Biochemist: This site on a CHY-type domain-containing protein from Staphylococcaceae mixes acidic side chains, histidines and small greasy patches, much of it on loops. How does an antibody Fv cover the greasy parts without leaving polar groups stranded?

The target reads: MTEHLIEGIAVDEQGRCAHYNAPVDIVCYKFPDSNTYYPCHLCYEEINHKSPAEKYPIHSEVPAVLCGVCQTEIPINQYVNVTQCPNCTHPFNPGCKNHFHYYFEI

The starting Fv reads: VH: EVKLVESGGGLVQPGGSRKLSCAASGFPLIKYALAWVRQAPGKGPEWVAFITFIGDYKYYADTVTGRFTISRENAKNTLYLEMSSLRSEDTAMYYCARIDFRRSSKEIDEYWGQGTSVTVSS VL: DVVMTQTPLSLPVSLGDQASISCRSSQSVLSRFGNRNFHWYLQKPGQSPKLLIYKVSNRASGVPDRFSGSGSGTDFTLKISRVEAEDLGVYFCSQLRGVRVTFGGGTKLEIK

Modelled complex:
Amino acid sequence: MTEHLIEGIAVDEQGRCAHYNAPVDIVCYKFPDSNTYYPCHLCYEEINHKSPAEKYPIHSEVPAVLCGVCQTEIPINQYVNVTQCPNCTHPFNPGCKNHFHYYFEI
Amino acid sequence: EVKLVESGGGLVQPGGSRKLSCAASGFPLIKYALAWVRQAPGKGPEWVAFITFIGDYKYYADTVTGRFTISRENAKNTLYLEMSSLRSEDTAMYYCARIDFRRSSKEIDEYWGQGTSVTVSS
Amino acid sequence: DVVMTQTPLSLPVSLGDQASISCRSSQSVLSRFGNRNFHWYLQKPGQSPKLLIYKVSNRASGVPDRFSGSGSGTDFTLKISRVEAEDLGVYFCSQLRGVRVTFGGGTKLEIK
Repeated sequence: MTEHLIEGIAVDEQGRCAHYNAPVDIVCYKFPDSNTYYPCHLCYEEINHKSPAEKYPIHSEVPAVLCGVCQTEIPINQYVNVTQCPNCTHPFNPGCKNHFHYYFEI
Repeated sequence: EVKLVESGGGLVQPGGSRKLSCAASGFPLIKYALAWVRQAPGKGPEWVAFITFIGDYKYYADTVTGRFTISRENAKNTLYLEMSSLRSEDTAMYYCARIDFRRSSKEIDEYWGQGTSVTVSS
Repeated sequence: DVVMTQTPLSLPVSLGDQASISCRSSQSVLSRFGNRNFHWYLQKPGQSPKLLIYKVSNRASGVPDRFSGSGSGTDFTLKISRVEAEDLGVYFCSQLRGVRVTFGGGTKLEIK
């Protein structure tokens, strides 16, 4: 099993963090500057001490979204159109769509 | 260079209150999560409280929940611990710390202050 | 609810000896996502604890190579190949689970 690296504040076994720790908060994101995933934009800022310089376009096919439950990488354009993991069916937080602008270039 | 200086300790009676301060210098507090850790005489350290970098998430050890409040004033580069309903088992050296949470980094930056002593005794 | 048990509680040595300190966690240290949040600290008299070994086996900045850490799961070991006077003090293991940090009770490294 390929192990994906997650950086964040108090990250658990399924990718939750100190900022978002509900059962559905299991999605992590990466940015063009590295292959490291972050549970949320606050984790990125707290770890790196700056906001991301670049973001992937929201229609990109880059697999830059990680399900923390099954460790499946999800293409961005697929992720934004689903409410659960396409591999393991674990539900995603319904509020994620209000935060896409933190992770993707709109 | 990074420096953390705790103050506000001293002798207090059981049931009393005390507010500890941690003055930070050499780094902007607003960019870092912070913690209070205490150490009773002859014992190992015990984590007390944790606060995220903008202060919107706070976490406490079960032993202090409901009695202690962590807070930060980023404009003053200062971390606080408000302690109430103090008990003899709260007697300890209290440290503030900047914990590094990076898992894959080759370098870890963790800093502890020198501590401030709190003694709860009648 | 994690308990970290260190052995021995006191370790008398002569300078130049090899020293070995053990720490057992009541719960397995999580390793998923590169998560190996098990650390060792050294506390010298009158000082705060200082990070010595992070993520099981990585030496903190300025820590000499005579210190090595190892282990997995619930069992972890700190070794000092040749003890020097500056190494004397109390060693603590720790584990980070979420925001919660749990420390061992300590092992005092002292001269025979």

Structural biologist: Every structure and effect here is a model's prediction, plausible but untested by experiment. H: and L: mark the antibody's heavy and light chains, target residues have no prefix, and numbering runs sequentially along each chain. Each step makes one swap in the incumbent, the best design so far, and is compared with it.

Biochemist: Begin with H:K31G, in CDR-H1.

Structural biologist: It ranks lower. H:Lys31 lies against the target's His49 and hydrogen-bonds to it through its own backbone. With glycine, the model cannot place the antibody reliably. Glycine could still make that backbone bond, so I suspect the missing side chain or a floppier loop.

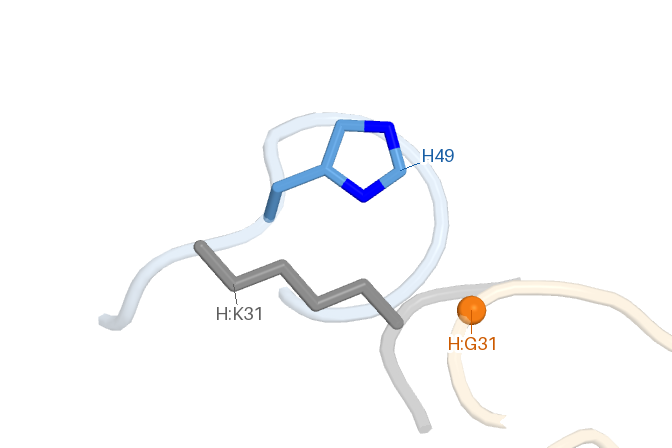
The H:K31G swap beside His49, with the old side chain gray, the new one orange and target residues blue. Throughout, dashed lines are the polar contacts of just the one model drawn; the description keeps to bonds found in a majority of the models.

Biochemist: What does L:R32D do in CDR-L1?

Structural biologist: It comes out behind in the prediction. L:Arg32 donates hydrogen bonds to the backbone of Glu13, Gly68 and Val69, and rests against Glu13 and Gln71. Aspartate is short, cannot donate those bonds and brings negative charge toward Glu13. That is a likely explanation, though the variant's binding geometry is too uncertain to inspect.

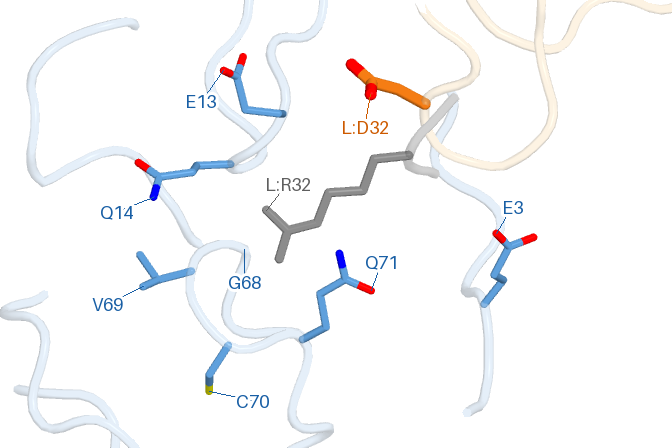
L:R32D with Glu13, Gly68, Val69 and Gln71.

Biochemist: And H:R102E, in CDR-H3?

Structural biologist: That is expected to reduce affinity. H:Arg102 leans on Ile47, a contact suited to arginine's long stem. The glutamate version has no dependable placement. Perhaps the shorter side chain covers Ile47 poorly, or the acidic surface repels its charge.

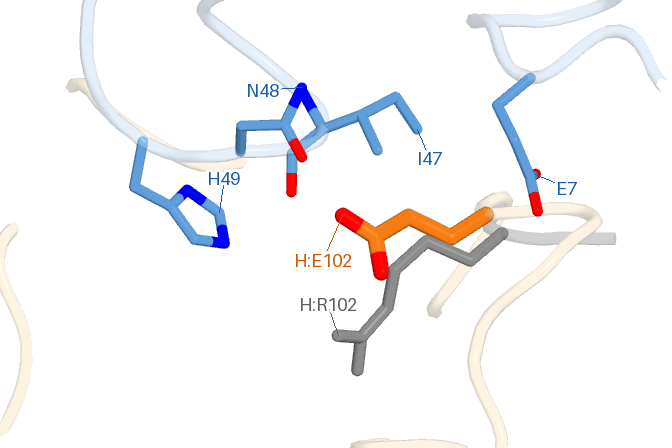
H:R102E near Glu7, Ile47 and His49, with the variant superimposed on the earlier design's pose.

Biochemist: How about a big aromatic in CDR-L1, L:N35W?

Structural biologist: The design ranks lower. L:Asn35 only grazes Val11, and with tryptophan the model finds no convincing arrangement of the complex. The indole may be too bulky; a faint contact need not mean there is room to fill.

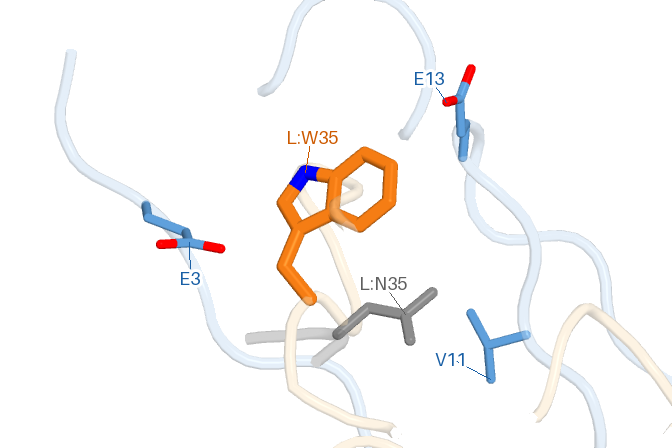
L:N35W near Glu3, Val11 and Glu13, with the variant superimposed on the earlier design's pose.

Biochemist: Does L:L30R change things in the same loop?

Structural biologist: Predicted affinity decreases. L:Leu30 sits against Glu13, so arginine might seem to offer a salt bridge, but the docking becomes uncertain instead. Leucine's compact shape may matter more than an opposite charge. The starting design remains the incumbent.

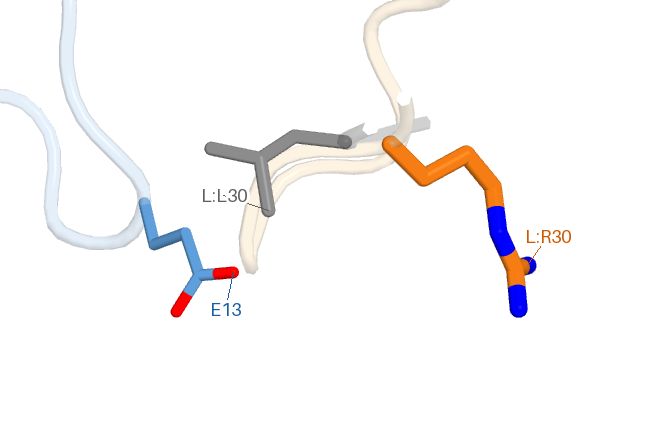
L:L30R beside Glu13, with the variant superimposed on the earlier design's pose.

Biochemist: What about H:R103Y, in CDR-H3?

Structural biologist: It comes out ahead in the prediction and becomes the incumbent. H:Arg103 touches Val11 and bonds to that residue's backbone, while its own backbone bonds to Glu7. Tyrosine gives up the bond to Val11, keeps the other contacts and adds a backbone-to-backbone bond with Gly8. Elsewhere H:Phe50 gains contact with Ala18, while backbone bonds from H:Phe53 to Glu46 and from L:Gly34 to Glu3 disappear. My inference is that a ring suits the nonpolar Val11 and seats the loop better along the target's main chain.

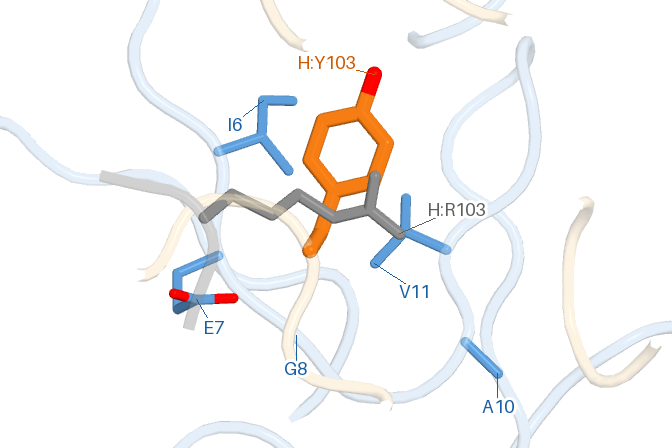
H:R103Y with Ile6, Glu7, Gly8 and Val11.

Biochemist: And H:A33S, in CDR-H1?

Structural biologist: This is predicted to stabilize the complex, and it carries forward. H:Ala33 bonds to Glu46 through its backbone alone. Serine keeps that bond and adds one from its hydroxyl, a good donor for a carboxylate at little cost in space. The backbone bond from L:Gly34 to Glu3 also returns.

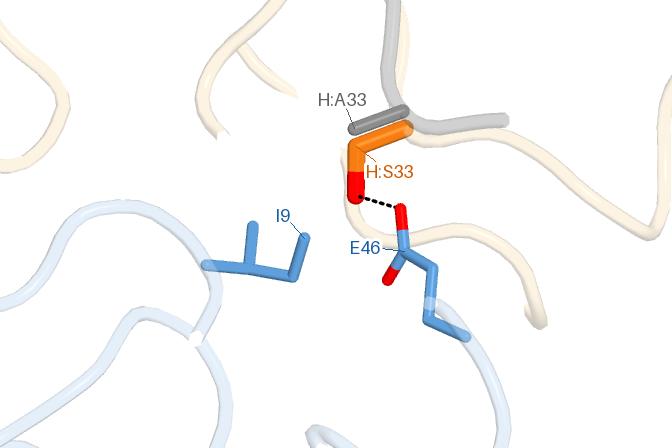
H:A33S with Ile9 and Glu46.

Biochemist: How does H:F101R fare in CDR-H3?

Structural biologist: It ranks lower. In the incumbent, H:Phe101 pairs its backbone with that of Ala10. Arginine loses this pairing and only skims Gly8, Ile9 and Ala10. H:Tyr103 also loses its bond to Gly8, and neither its new bond to the Val11 backbone nor a contact between H:Phe50 and Ile9 makes up the difference. A flexible, charged side chain seems a poor match for this nonpolar stretch.

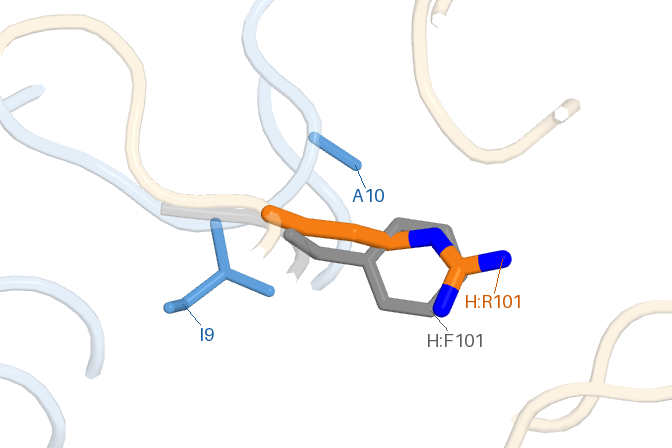
H:F101R with Ile9 and Ala10.

Biochemist: Staying in that loop, H:S104V?

Structural biologist: Predicted affinity is about the same, so the incumbent stays. H:Ser104 bonds to the Ile6 backbone through its hydroxyl and to Glu7 through its own backbone. Valine replaces those bonds with close contact against Glu7 and Ile47, and L:Phe33 picks up Gly68. Packing apparently offsets the lost polar interactions.

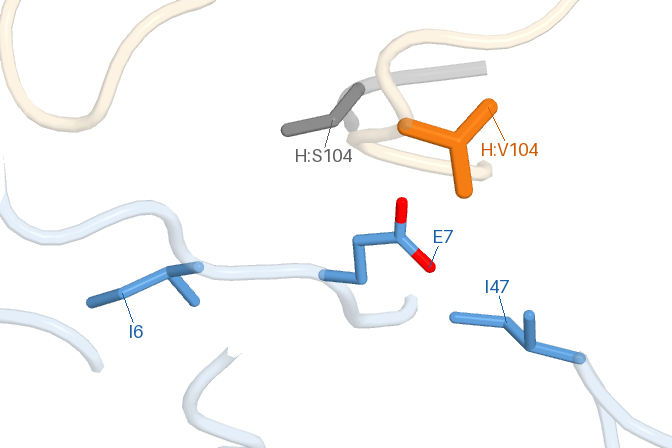
H:S104V with Ile6, Glu7 and Ile47.

Biochemist: What happens with L:F33K, in CDR-L1?

Structural biologist: It comes out roughly level in the prediction and is not kept. L:Phe33 covers Ile6, Glu13 and Gln71. Lysine lies against Glu3 and Leu5 instead, hydrogen-bonding with Glu3. Its neighbour L:Arg32 gains contact with Ile6 and a bond to Gln71, but loses its packing against Glu13 and its bond to Val69. L:Gly34 lets go of Glu3. The loop seems to exchange one set of contacts for another of similar worth.

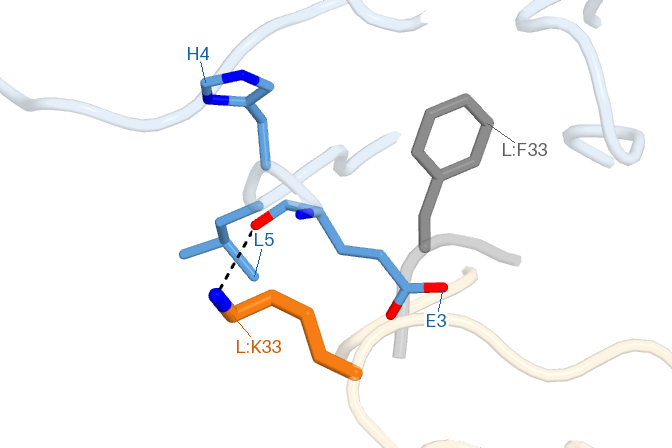
L:F33K with Glu3, His4 and Leu5, the old binder superimposed on the new pose.

Biochemist: And H:F101Y, back in CDR-H3?

Structural biologist: That is expected to enhance affinity, giving a new incumbent. Tyrosine keeps phenylalanine's backbone pairing with Ala10 and also nestles against that residue. Given the arginine result, an aromatic ring probably helps hold this part of the loop in register. No bond from the new hydroxyl to the target appears, so the gain may come from how the ring sits.

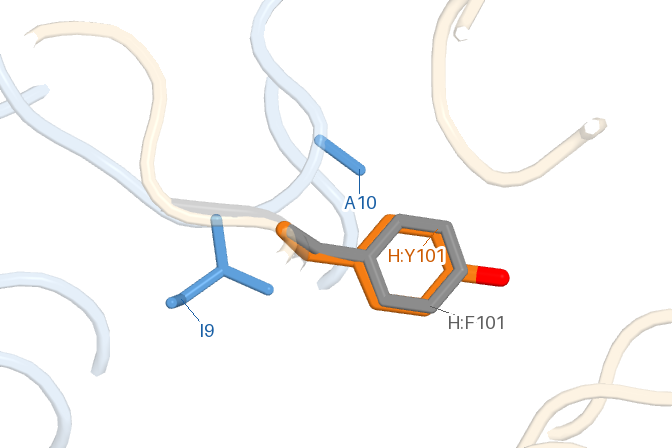
H:F101Y with Ile9 and Ala10.

Biochemist: What does H:S33G do?

Structural biologist: It is predicted to destabilize the complex. Glycine retains the backbone bond to Glu46 but loses serine's side-chain bond. Alanine and glycine both lack the hydroxyl and both rank below serine, which points to that group as the useful feature. Serine stays.

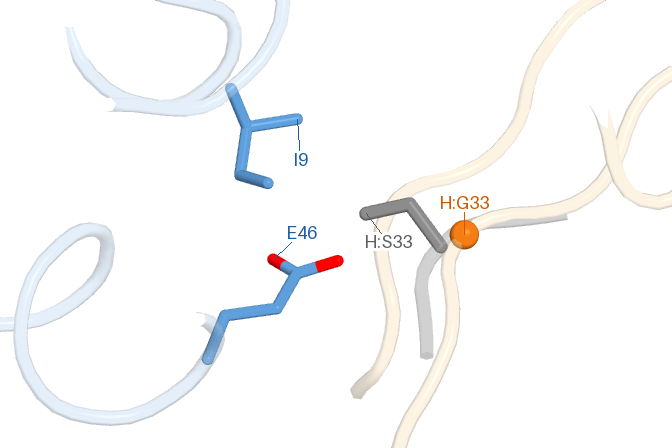
H:S33G with Ile9 and Glu46.

Biochemist: Now H:D56S, in CDR-H2?

Structural biologist: It comes out far behind in the prediction. H:Asp56 merely brushes Leu42, and serine makes no persistent contact with the target, so direct contacts hardly explain the drop. However, H:Thr52 loses contact with Ala18, and H:Phe53 with His19. Aspartate may support the loop shape that presents those neighbours.

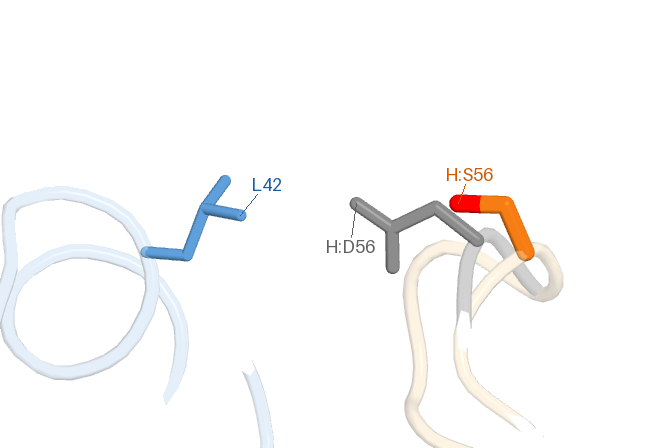
H:D56S near Leu42.

Biochemist: And next door, H:Y57T?

Structural biologist: Predicted affinity increases, and this becomes the incumbent. H:Tyr57 lies against His19 and bonds to its backbone, whereas threonine only just reaches Ala18 and His19. Those losses cannot explain a gain. H:Ile54 does come into contact with Leu42, so the smaller residue may let CDR-H2 settle more comfortably.

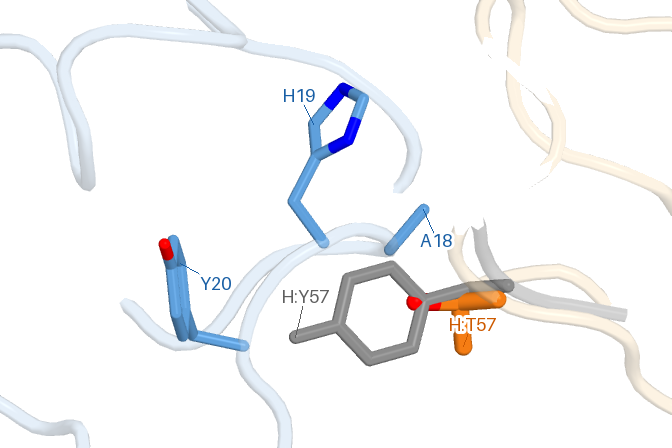
H:Y57T with Ala18, His19 and Tyr20.

Biochemist: What about H:F53M, also in CDR-H2?

Structural biologist: The variant ranks lower and is set aside. H:Phe53 spans His19, Leu42 and Glu46, while methionine keeps only Glu46. Both are hydrophobic, but a broad, rigid ring probably bridges the target's loop and helix better than a slender, flexible chain.

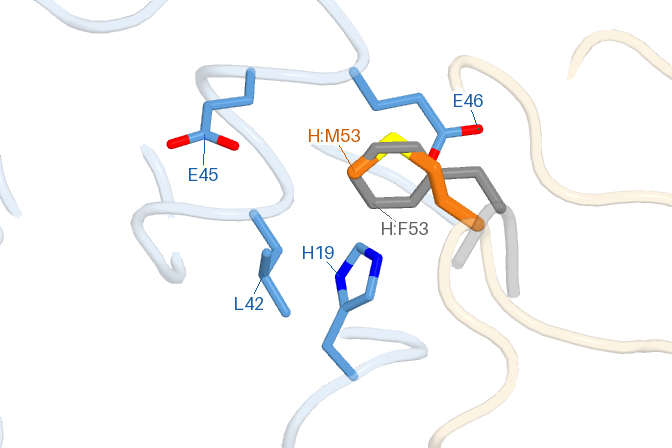
H:F53M with His19, Leu42, Glu45 and Glu46.

Biochemist: Which design is best overall?

Structural biologist: The one carrying H:A33S+H:Y57T+H:F101Y+H:R103Y, with the light chain unchanged. It ranks far higher than the start, and its interface is modelled with confidence.

Its sequence is: VH: EVKLVESGGGLVQPGGSRKLSCAASGFPLIKYSLAWVRQAPGKGPEWVAFITFIGDTKYYADTVTGRFTISRENAKNTLYLEMSSLRSEDTAMYYCARIDYRYSSKEIDEYWGQGTSVTVSS VL: DVVMTQTPLSLPVSLGDQASISCRSSQSVLSRFGNRNFHWYLQKPGQSPKLLIYKVSNRASGVPDRFSGSGSGTDFTLKISRVEAEDLGVYFCSQLRGVRVTFGGGTKLEIK

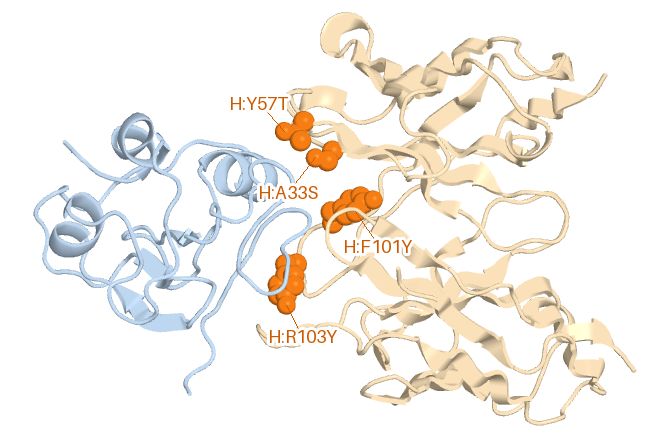
The whole final complex, with the target pale blue, the binder pale orange and side chains that differ from the start as orange spheres.

Biochemist: So what does this target want from a binder?

Structural biologist: The predictions favor a CDR-H3 that follows the target's backbone from Ile6 to Val11, with H:Tyr101 against Ala10 and H:Tyr103 against Ile6 and Val11. Around the helix, they favor a small hydrogen-bond donor, H:Ser33, for Glu46, a broad ring, H:Phe53, across His19, Leu42 and Glu46, and H:Arg102 over Ile47. H:Lys31 is worth keeping at His49. In CDR-H2, they prefer threonine to tyrosine at H:57 and strongly prefer aspartate to serine at H:56, despite its faint contact. On the light chain, L:Arg32 supplies donors to the target's backbone and L:Leu30 stays uncharged, while H:104 and L:33 each tolerate a different chemistry.

They disfavor acids in place of the contacting arginines, glycine at H:31 or H:33, tryptophan at L:35, and methionine at H:53. Nor does an acidic target welcome positive charge everywhere: at L:30, H:101 and H:103, the modelled complex does better with leucine or an aromatic ring than with arginine.